Side-chain swaps in a minibinder against a helix-turn-helix protein from Wphvirus

A helical surface that mixes hydrocarbon with charge poses a chemical problem: a binder must cover the nonpolar side chains while accommodating polar neighbours that are costly to strip of water. The target here, a helix-turn-helix DNA binding domain protein from Wphvirus, presents such a surface, with leucines and isoleucines lying among arginines, lysines and glutamates.

The target sequence, which may be one domain of the protein, is: MRMNSYRTLELIETAKKKISIGCSEGEMTFEEWNKINNHLDNAYIGLMRILNNRATKERLEDEII

The starting design, a helical minibinder of 85 residues, is: MSKELIEFLKNFFDNDEELAEDFLDEIENFKEMIKEAAKSDPEEYKELKKNAISFLLALASIAEIKGNNEARDELIKMAKEIASQ

Computed backbone of the complex, before any changes:
Amino acid sequence: MRMNSYRTLELIETAKKKISIGCSEGEMTFEEWNKINNHLDNAYIGLMRILNNRATKERLEDEII
Amino acid sequence: MSKELIEFLKNFFDNDEELAEDFLDEIENFKEMIKEAAKSDPEEYKELKKNAISFLLALASIAEIKGNNEARDELIKMAKEIASQ
């Protein structure tokens, strides 16, 4: 079964766009937006690191015999 | 999955049923990644759990702001399940 972790990054980006619009339209305060956006950034950055590490590990294993 | 959680996700994603379903599918994929990392990569295991919990709690906060306490509670429950995994 193939995992689609890059799709998760797209969903996080979409959520960040939606809360930016919500904040600008008055649906949430800047303080609420900032806290939620920081959680989304932390999730995005952490997942990007994992995916990059997996890609690097796979490449090195293919090159080492 | 509760009807309330699915409705929240659809509304949040501009009534895009595909994105709402994709979110649920990606949470299940997260759980599978955590299971595999638990077997072989303890640093990745810790990082994956933290990332999944952060994403779920961010959405739970959004649900709370929108007054959808049922969706908030379900998202918090999912985060707690991952935390105890």

All structures and outcomes described here come from computation, and none has been measured. Each round makes one or more swaps in the incumbent, the best design so far, and is compared with it.

The opening round puts phenylalanine in place of Asn51, in the binder's third helix, and predicted affinity is about unchanged. Asparagine touches the target's Ala43 and Gly46 and hydrogen-bonds to the Gly46 backbone. The ring gives up that bond but also reaches the target's Thr8, Ile12 and Leu47. Meanwhile, the binder's Glu26 and Phe30 lose their packing against Thr8, and its Lys50 comes near the like-charged Arg49, so gains and losses may cancel. The starting design stays.

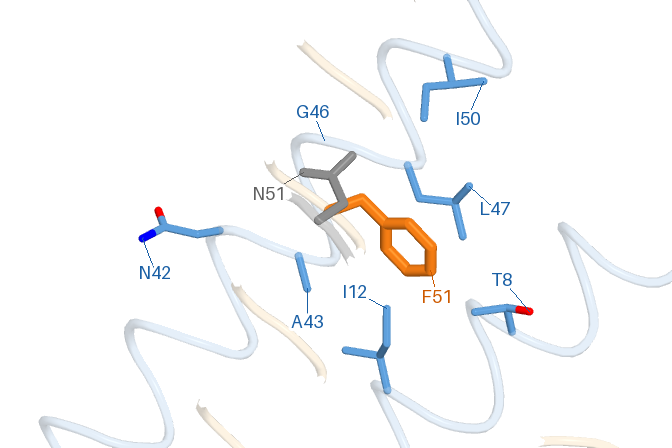
Phenylalanine (orange) in place of Asn51 (gray), with target residues in blue, including Thr8, Ile12, Ala43, Gly46 and Leu47. These views use one predicted model apiece and draw its polar contacts as dashes; a bond that most other predictions lack is treated as absent in the text.

Leucine in place of Phe12, in the first helix, is predicted to be tolerated but brings no gain and is not kept. Phenylalanine rests on the target's Ala15 and Lys18, whereas leucine reaches only Lys18. A smaller nonpolar group appears sufficient here.

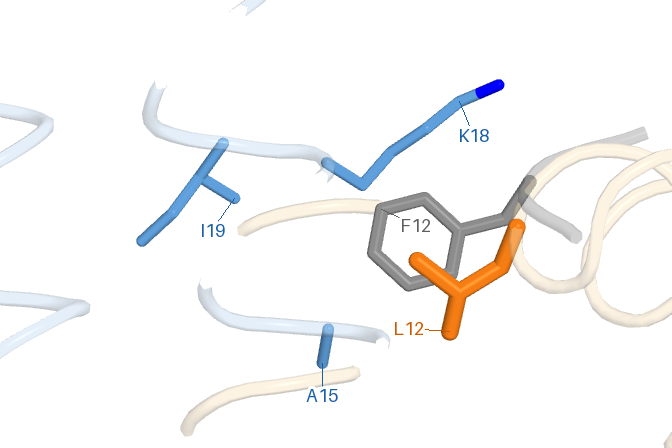
Leucine in place of Phe12, near the target's Ala15, Lys18 and Ile19.

With lysine in place of Asn29, in the second helix, predicted binding hardly moves. Asparagine only grazes the target's Met3 and Asn4, and lysine grazes Asn4 alone. The position is probably too peripheral to matter much, and the incumbent stands.

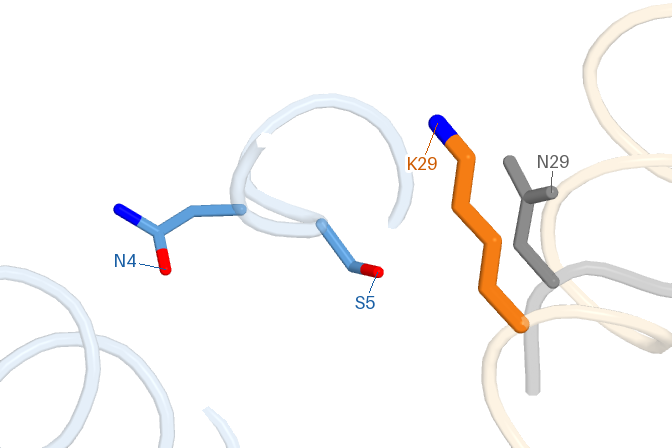
Lysine in place of Asn29, near the target's Asn4 and Ser5.

The next round combines glutamine in place of Asp14 with asparagine in place of Glu44, and the design is predicted to bind more weakly. Asp14, in the loop after the first helix, forms a salt bridge with the target's Lys18, which glutamine merely brushes. In the third helix, Asn44 retains contact with the target's Ile50 but loses the bridge to Arg54. Removing two charge pairs is a plausible cause, though their shares cannot be separated. Both swaps are dropped.

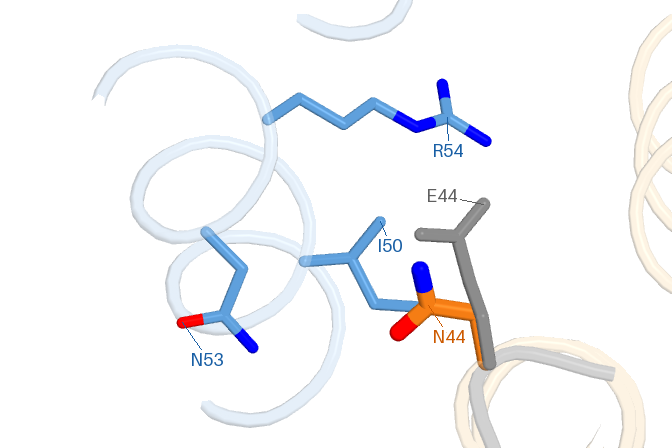
Asparagine in place of Glu44, near the target's Ile50, Asn53 and Arg54.

Tyrosine in place of Phe30, together with leucine in place of Glu44, is predicted to destabilize the complex, and neither is retained. In the second helix, Phe30 lies against the target's Thr8 and Leu47, while tyrosine keeps Thr8 and exchanges Leu47 for Met3. Leu44 still touches the target's Ile50 but cannot pair with Arg54, and the binder's Asn51 loses its hydrogen bond. The Arg54 bridge is missing in both this round and the previous one, which suggests that it matters without isolating it.

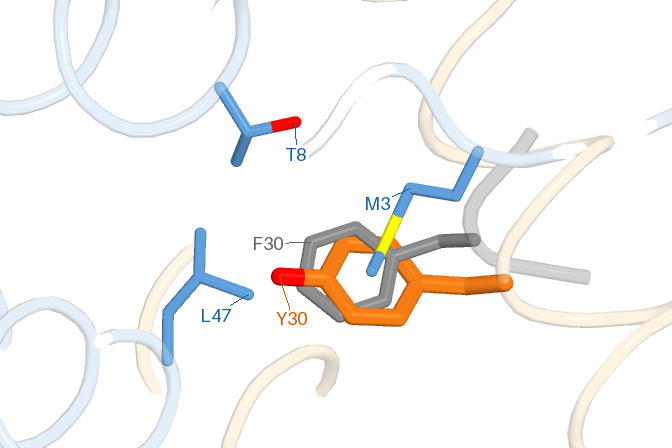
Tyrosine in place of Phe30, near the target's Met3, Thr8 and Leu47.

Aspartate in place of Glu26, in the second helix, leaves predicted affinity about level. Glutamate lies along the target's Arg7, Thr8 and Leu11 and hydrogen-bonds to Thr8. The shorter acid loses Leu11 but adds a salt bridge to Arg7 and a bond to the Thr8 backbone. These extra polar contacts yield no evident net benefit, so the incumbent remains.

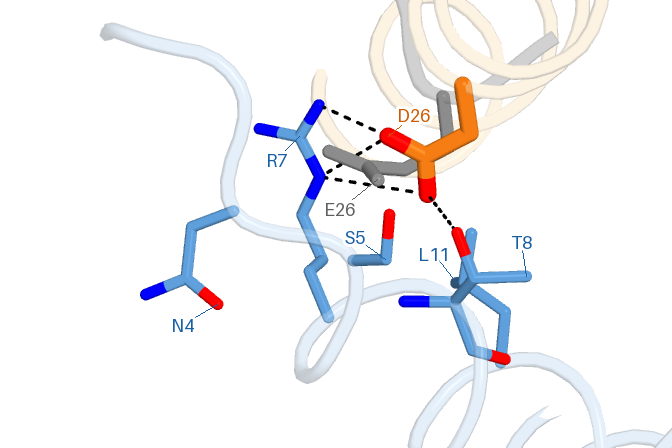
Aspartate in place of Glu26, near the target's Arg7, Thr8 and Leu11.

When methionine in place of Phe12 is paired with leucine in place of Ala58, predicted affinity falls sharply. The model cannot place this binder with confidence, so no new contacts can be described. In the incumbent, Phe12 covers the target's Ala15 and Lys18, and Ala58, in the third helix, sits against the target's Leu40. Since position 12 accepts leucine, crowding at 58 is the likelier explanation, although methionine is not ruled out. The pair is discarded.

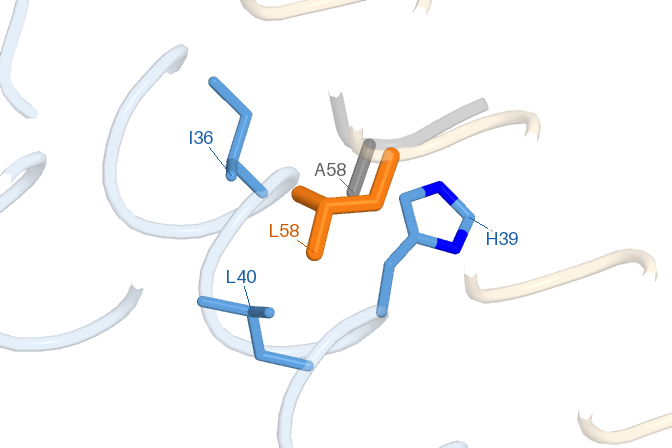
Leucine in place of Ala58, near the target's Ile36, His39 and Leu40.

Tyrosine in place of Glu47, in the third helix, is predicted to be damaging and is set aside. Both side chains touch the target's Ile50, but only glutamate forms a salt bridge with Arg49. The ring finds no additional partner, so the lost charge pair probably accounts for the decline.

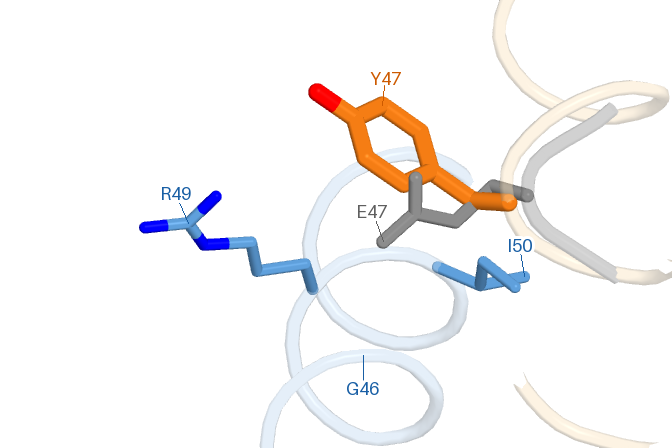
Tyrosine in place of Glu47, near the target's Gly46, Arg49 and Ile50.

A design with lysine in place of Ile65, near the end of the third helix, is predicted to bind more weakly. Like isoleucine, lysine contacts the target's Met28 and Glu32, and it adds a salt bridge to Glu32. That bridge may not repay the cost of confining a flexible, charged chain where a branched hydrocarbon sat. Isoleucine stays.

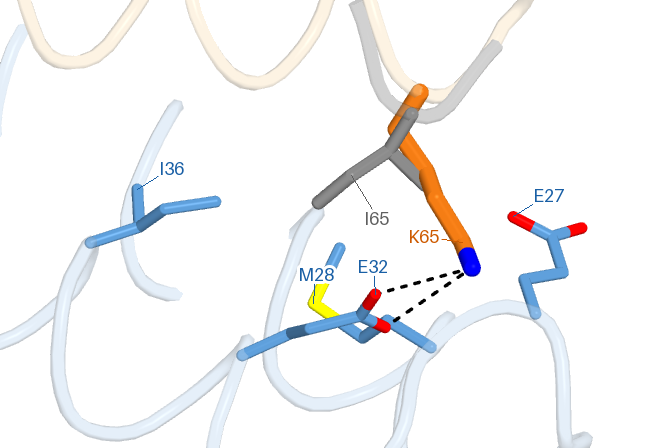
Lysine in place of Ile65, near the target's Glu27, Met28, Glu32 and Ile36.

Aspartate in place of Leu48 and serine in place of Lys66, both in the third helix, are together predicted to destabilize the complex severely. No reliable bound arrangement emerges. In the incumbent, Leu48 meets the target's Ile50 and Lys66 pairs with the target's Glu27. Putting a charge against hydrocarbon could be responsible, as could removing the salt bridge, and neither swap goes forward.

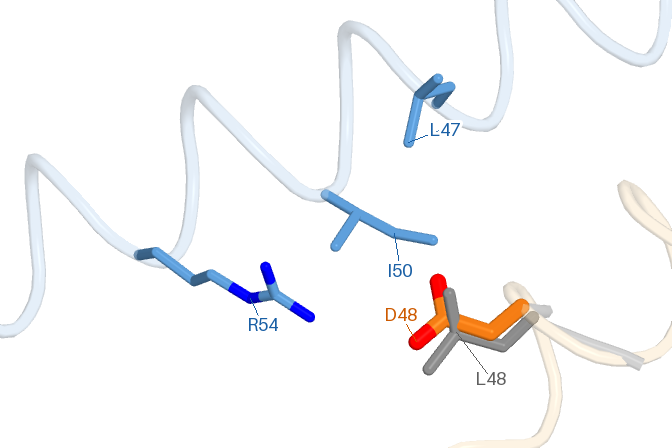
Aspartate in place of Leu48, near the target's Leu47, Ile50 and Arg54.

With tyrosine in place of Phe12 and aspartate in place of Asn29, predicted affinity falls. Tyrosine preserves the packing on the target's Ala15 and Lys18 and adds hydrogen bonds involving the backbone at both. Asp29, much like asparagine, only skims the target's Asn4. The contacts do not explain this result, and the incumbent is unchanged.

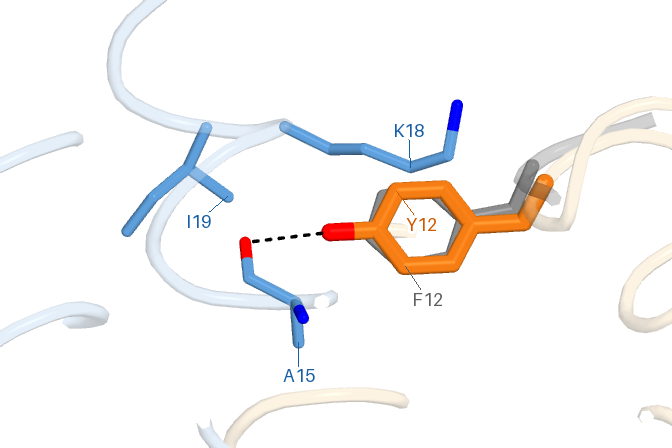
Tyrosine in place of Phe12, near the target's Ala15, Lys18 and Ile19.

Isoleucine in place of the binder's Glu32, in the second helix, is predicted to be neutral and is not adopted. Glutamate has no lasting contact with the target, whereas isoleucine reaches the target's Met3. The binder's Asp22 and Phe23 also pick up the target's Leu11, but its Phe55 loses Thr8, Leu11 and Leu40. Packing seems to be redistributed with little net gain.

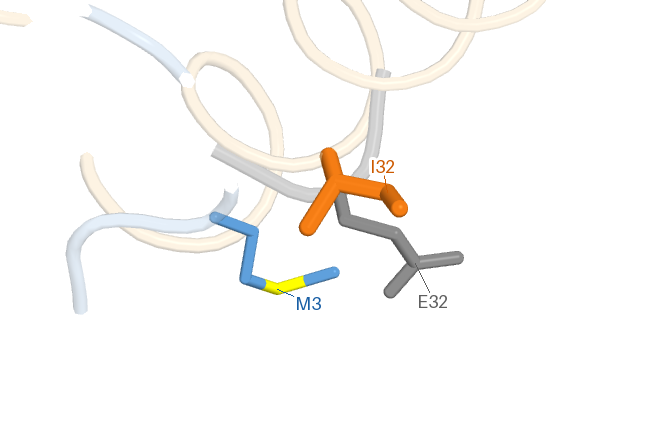
Isoleucine in place of the binder's Glu32, near the target's Met3.

The following round places glycine in place of Ala58 and valine in place of Ile65, and the design is predicted to bind more tightly. Where alanine presses on the target's Leu40, glycine only lightly meets Ile36, His39 and Leu40. Valine preserves the contacts with the target's Met28 and Glu32. Elsewhere, the binder's Phe13 gains Ala15, its Asp22 and Phe23 gain Leu11, and its Phe55 loses Leu11 and Leu40. Less bulk may let the helices settle more comfortably, though neither swap can be credited alone. Both enter the new incumbent.

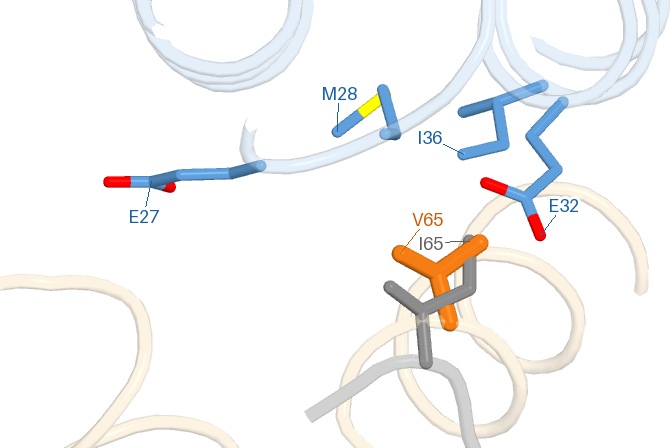
Valine in place of Ile65, near the target's Glu27, Met28, Glu32 and Ile36.

Tyrosine in place of Phe23, combined with alanine in place of Asn51, is predicted to stabilize the complex. In the second helix, tyrosine keeps the ring's contact with the target's Leu11 and adds hydrogen bonds to the backbone of Leu11 and Ala15. Alanine surrenders the bond to the target's Gly46 and makes only faint contact with Ala43, Gly46 and Leu47. The new hydroxyl may be a useful anchor, and the bond at 51 looks dispensable, as it did with phenylalanine, but the two effects are not separated. Both swaps are carried forward.

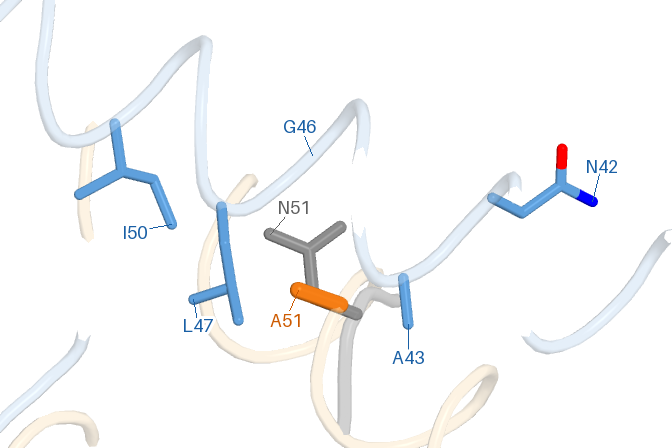
Alanine in place of Asn51, near the target's Ala43, Gly46 and Leu47.

Predicted affinity rises with alanine in place of Glu26, and this design becomes the incumbent. Alanine touches only the target's Thr8, giving up the hydrogen bond there and the contacts with Arg7 and Leu11. The binder's Tyr23 now packs against Ala15, and its Met33 against Leu47. Given that aspartate earlier did no better than glutamate, an acid here may cost more in lost hydration than its bonds return.

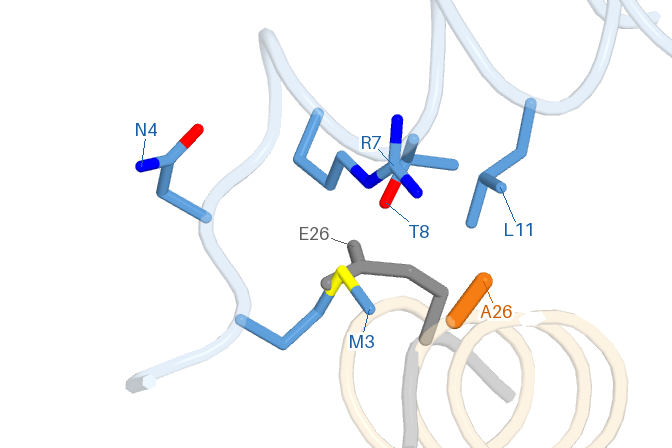
Alanine in place of Glu26, near the target's Arg7, Thr8 and Leu11.

Alanine in place of both Met33 and Ser84 is predicted to be tolerated, without improving on the incumbent. Met33, in the second helix, touches the target's Ser5 and Leu47, and alanine loses both contacts. Position 84, in the fourth helix, has no persistent target contact with either residue. The methionine's packing appears to contribute little, and neither swap is kept.

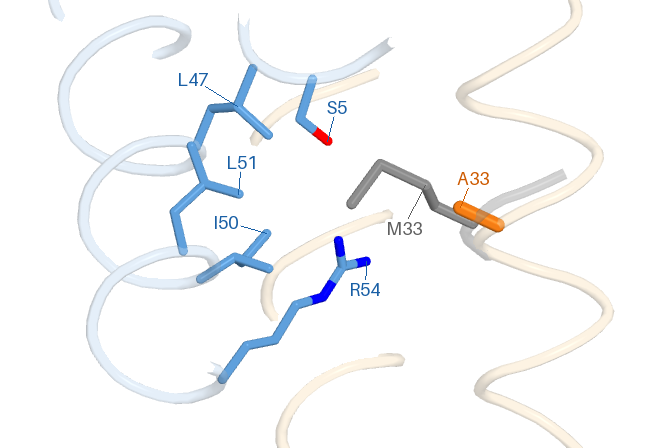
Alanine in place of Met33, near the target's Ser5, Leu47 and Ile50.

The best design overall carries Tyr23, Ala26, Ala51, Gly58 and Val65. Its interface is modelled with confidence, and it is predicted to bind far more tightly than the starting design.

Its sequence is: MSKELIEFLKNFFDNDEELAEDYLDAIENFKEMIKEAAKSDPEEYKELKKAAISFLLGLASIAEVKGNNEARDELIKMAKEIASQ

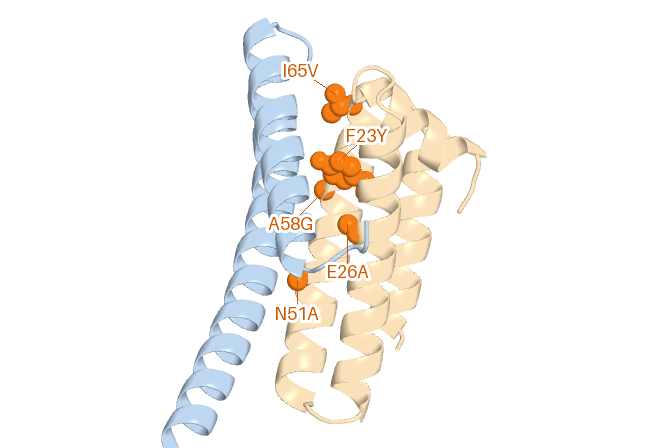
The final complex, with the target in pale blue, the binder in pale orange and side chains that differ from the start as orange spheres.

For this target, the predictions favor nonpolar coverage with small residues at close approaches. The binder's Phe12 and Phe13 cover the target's Ala15 and Lys18 region, Phe30 meets Thr8 and Leu47, Leu48 meets Ile50, Phe55 meets Ile12, and Ile62 meets Ile19 and Ile36, although most of these are not tested singly. Alanine is favored at binder position 26. With the caution that they arrive in pairs, the predictions also favor tyrosine at 23 for bonding to the target backbone, alanine at 51, glycine at 58 and a compact hydrophobe at 65.

Around this packing, they favor keeping the binder's acids at 14, 22 and 44 opposite the target's Lys18, Arg7 and Arg54, and its Lys66 opposite Glu27. Glutamate is also preferred to tyrosine at 47, although its bridge to Arg49 is absent from the final model. The predictions argue against lysine at 65 and, less certainly, against bulk at 58 or an acid at 48. An added hydrogen bond or salt bridge is not in itself a sign of tighter predicted binding.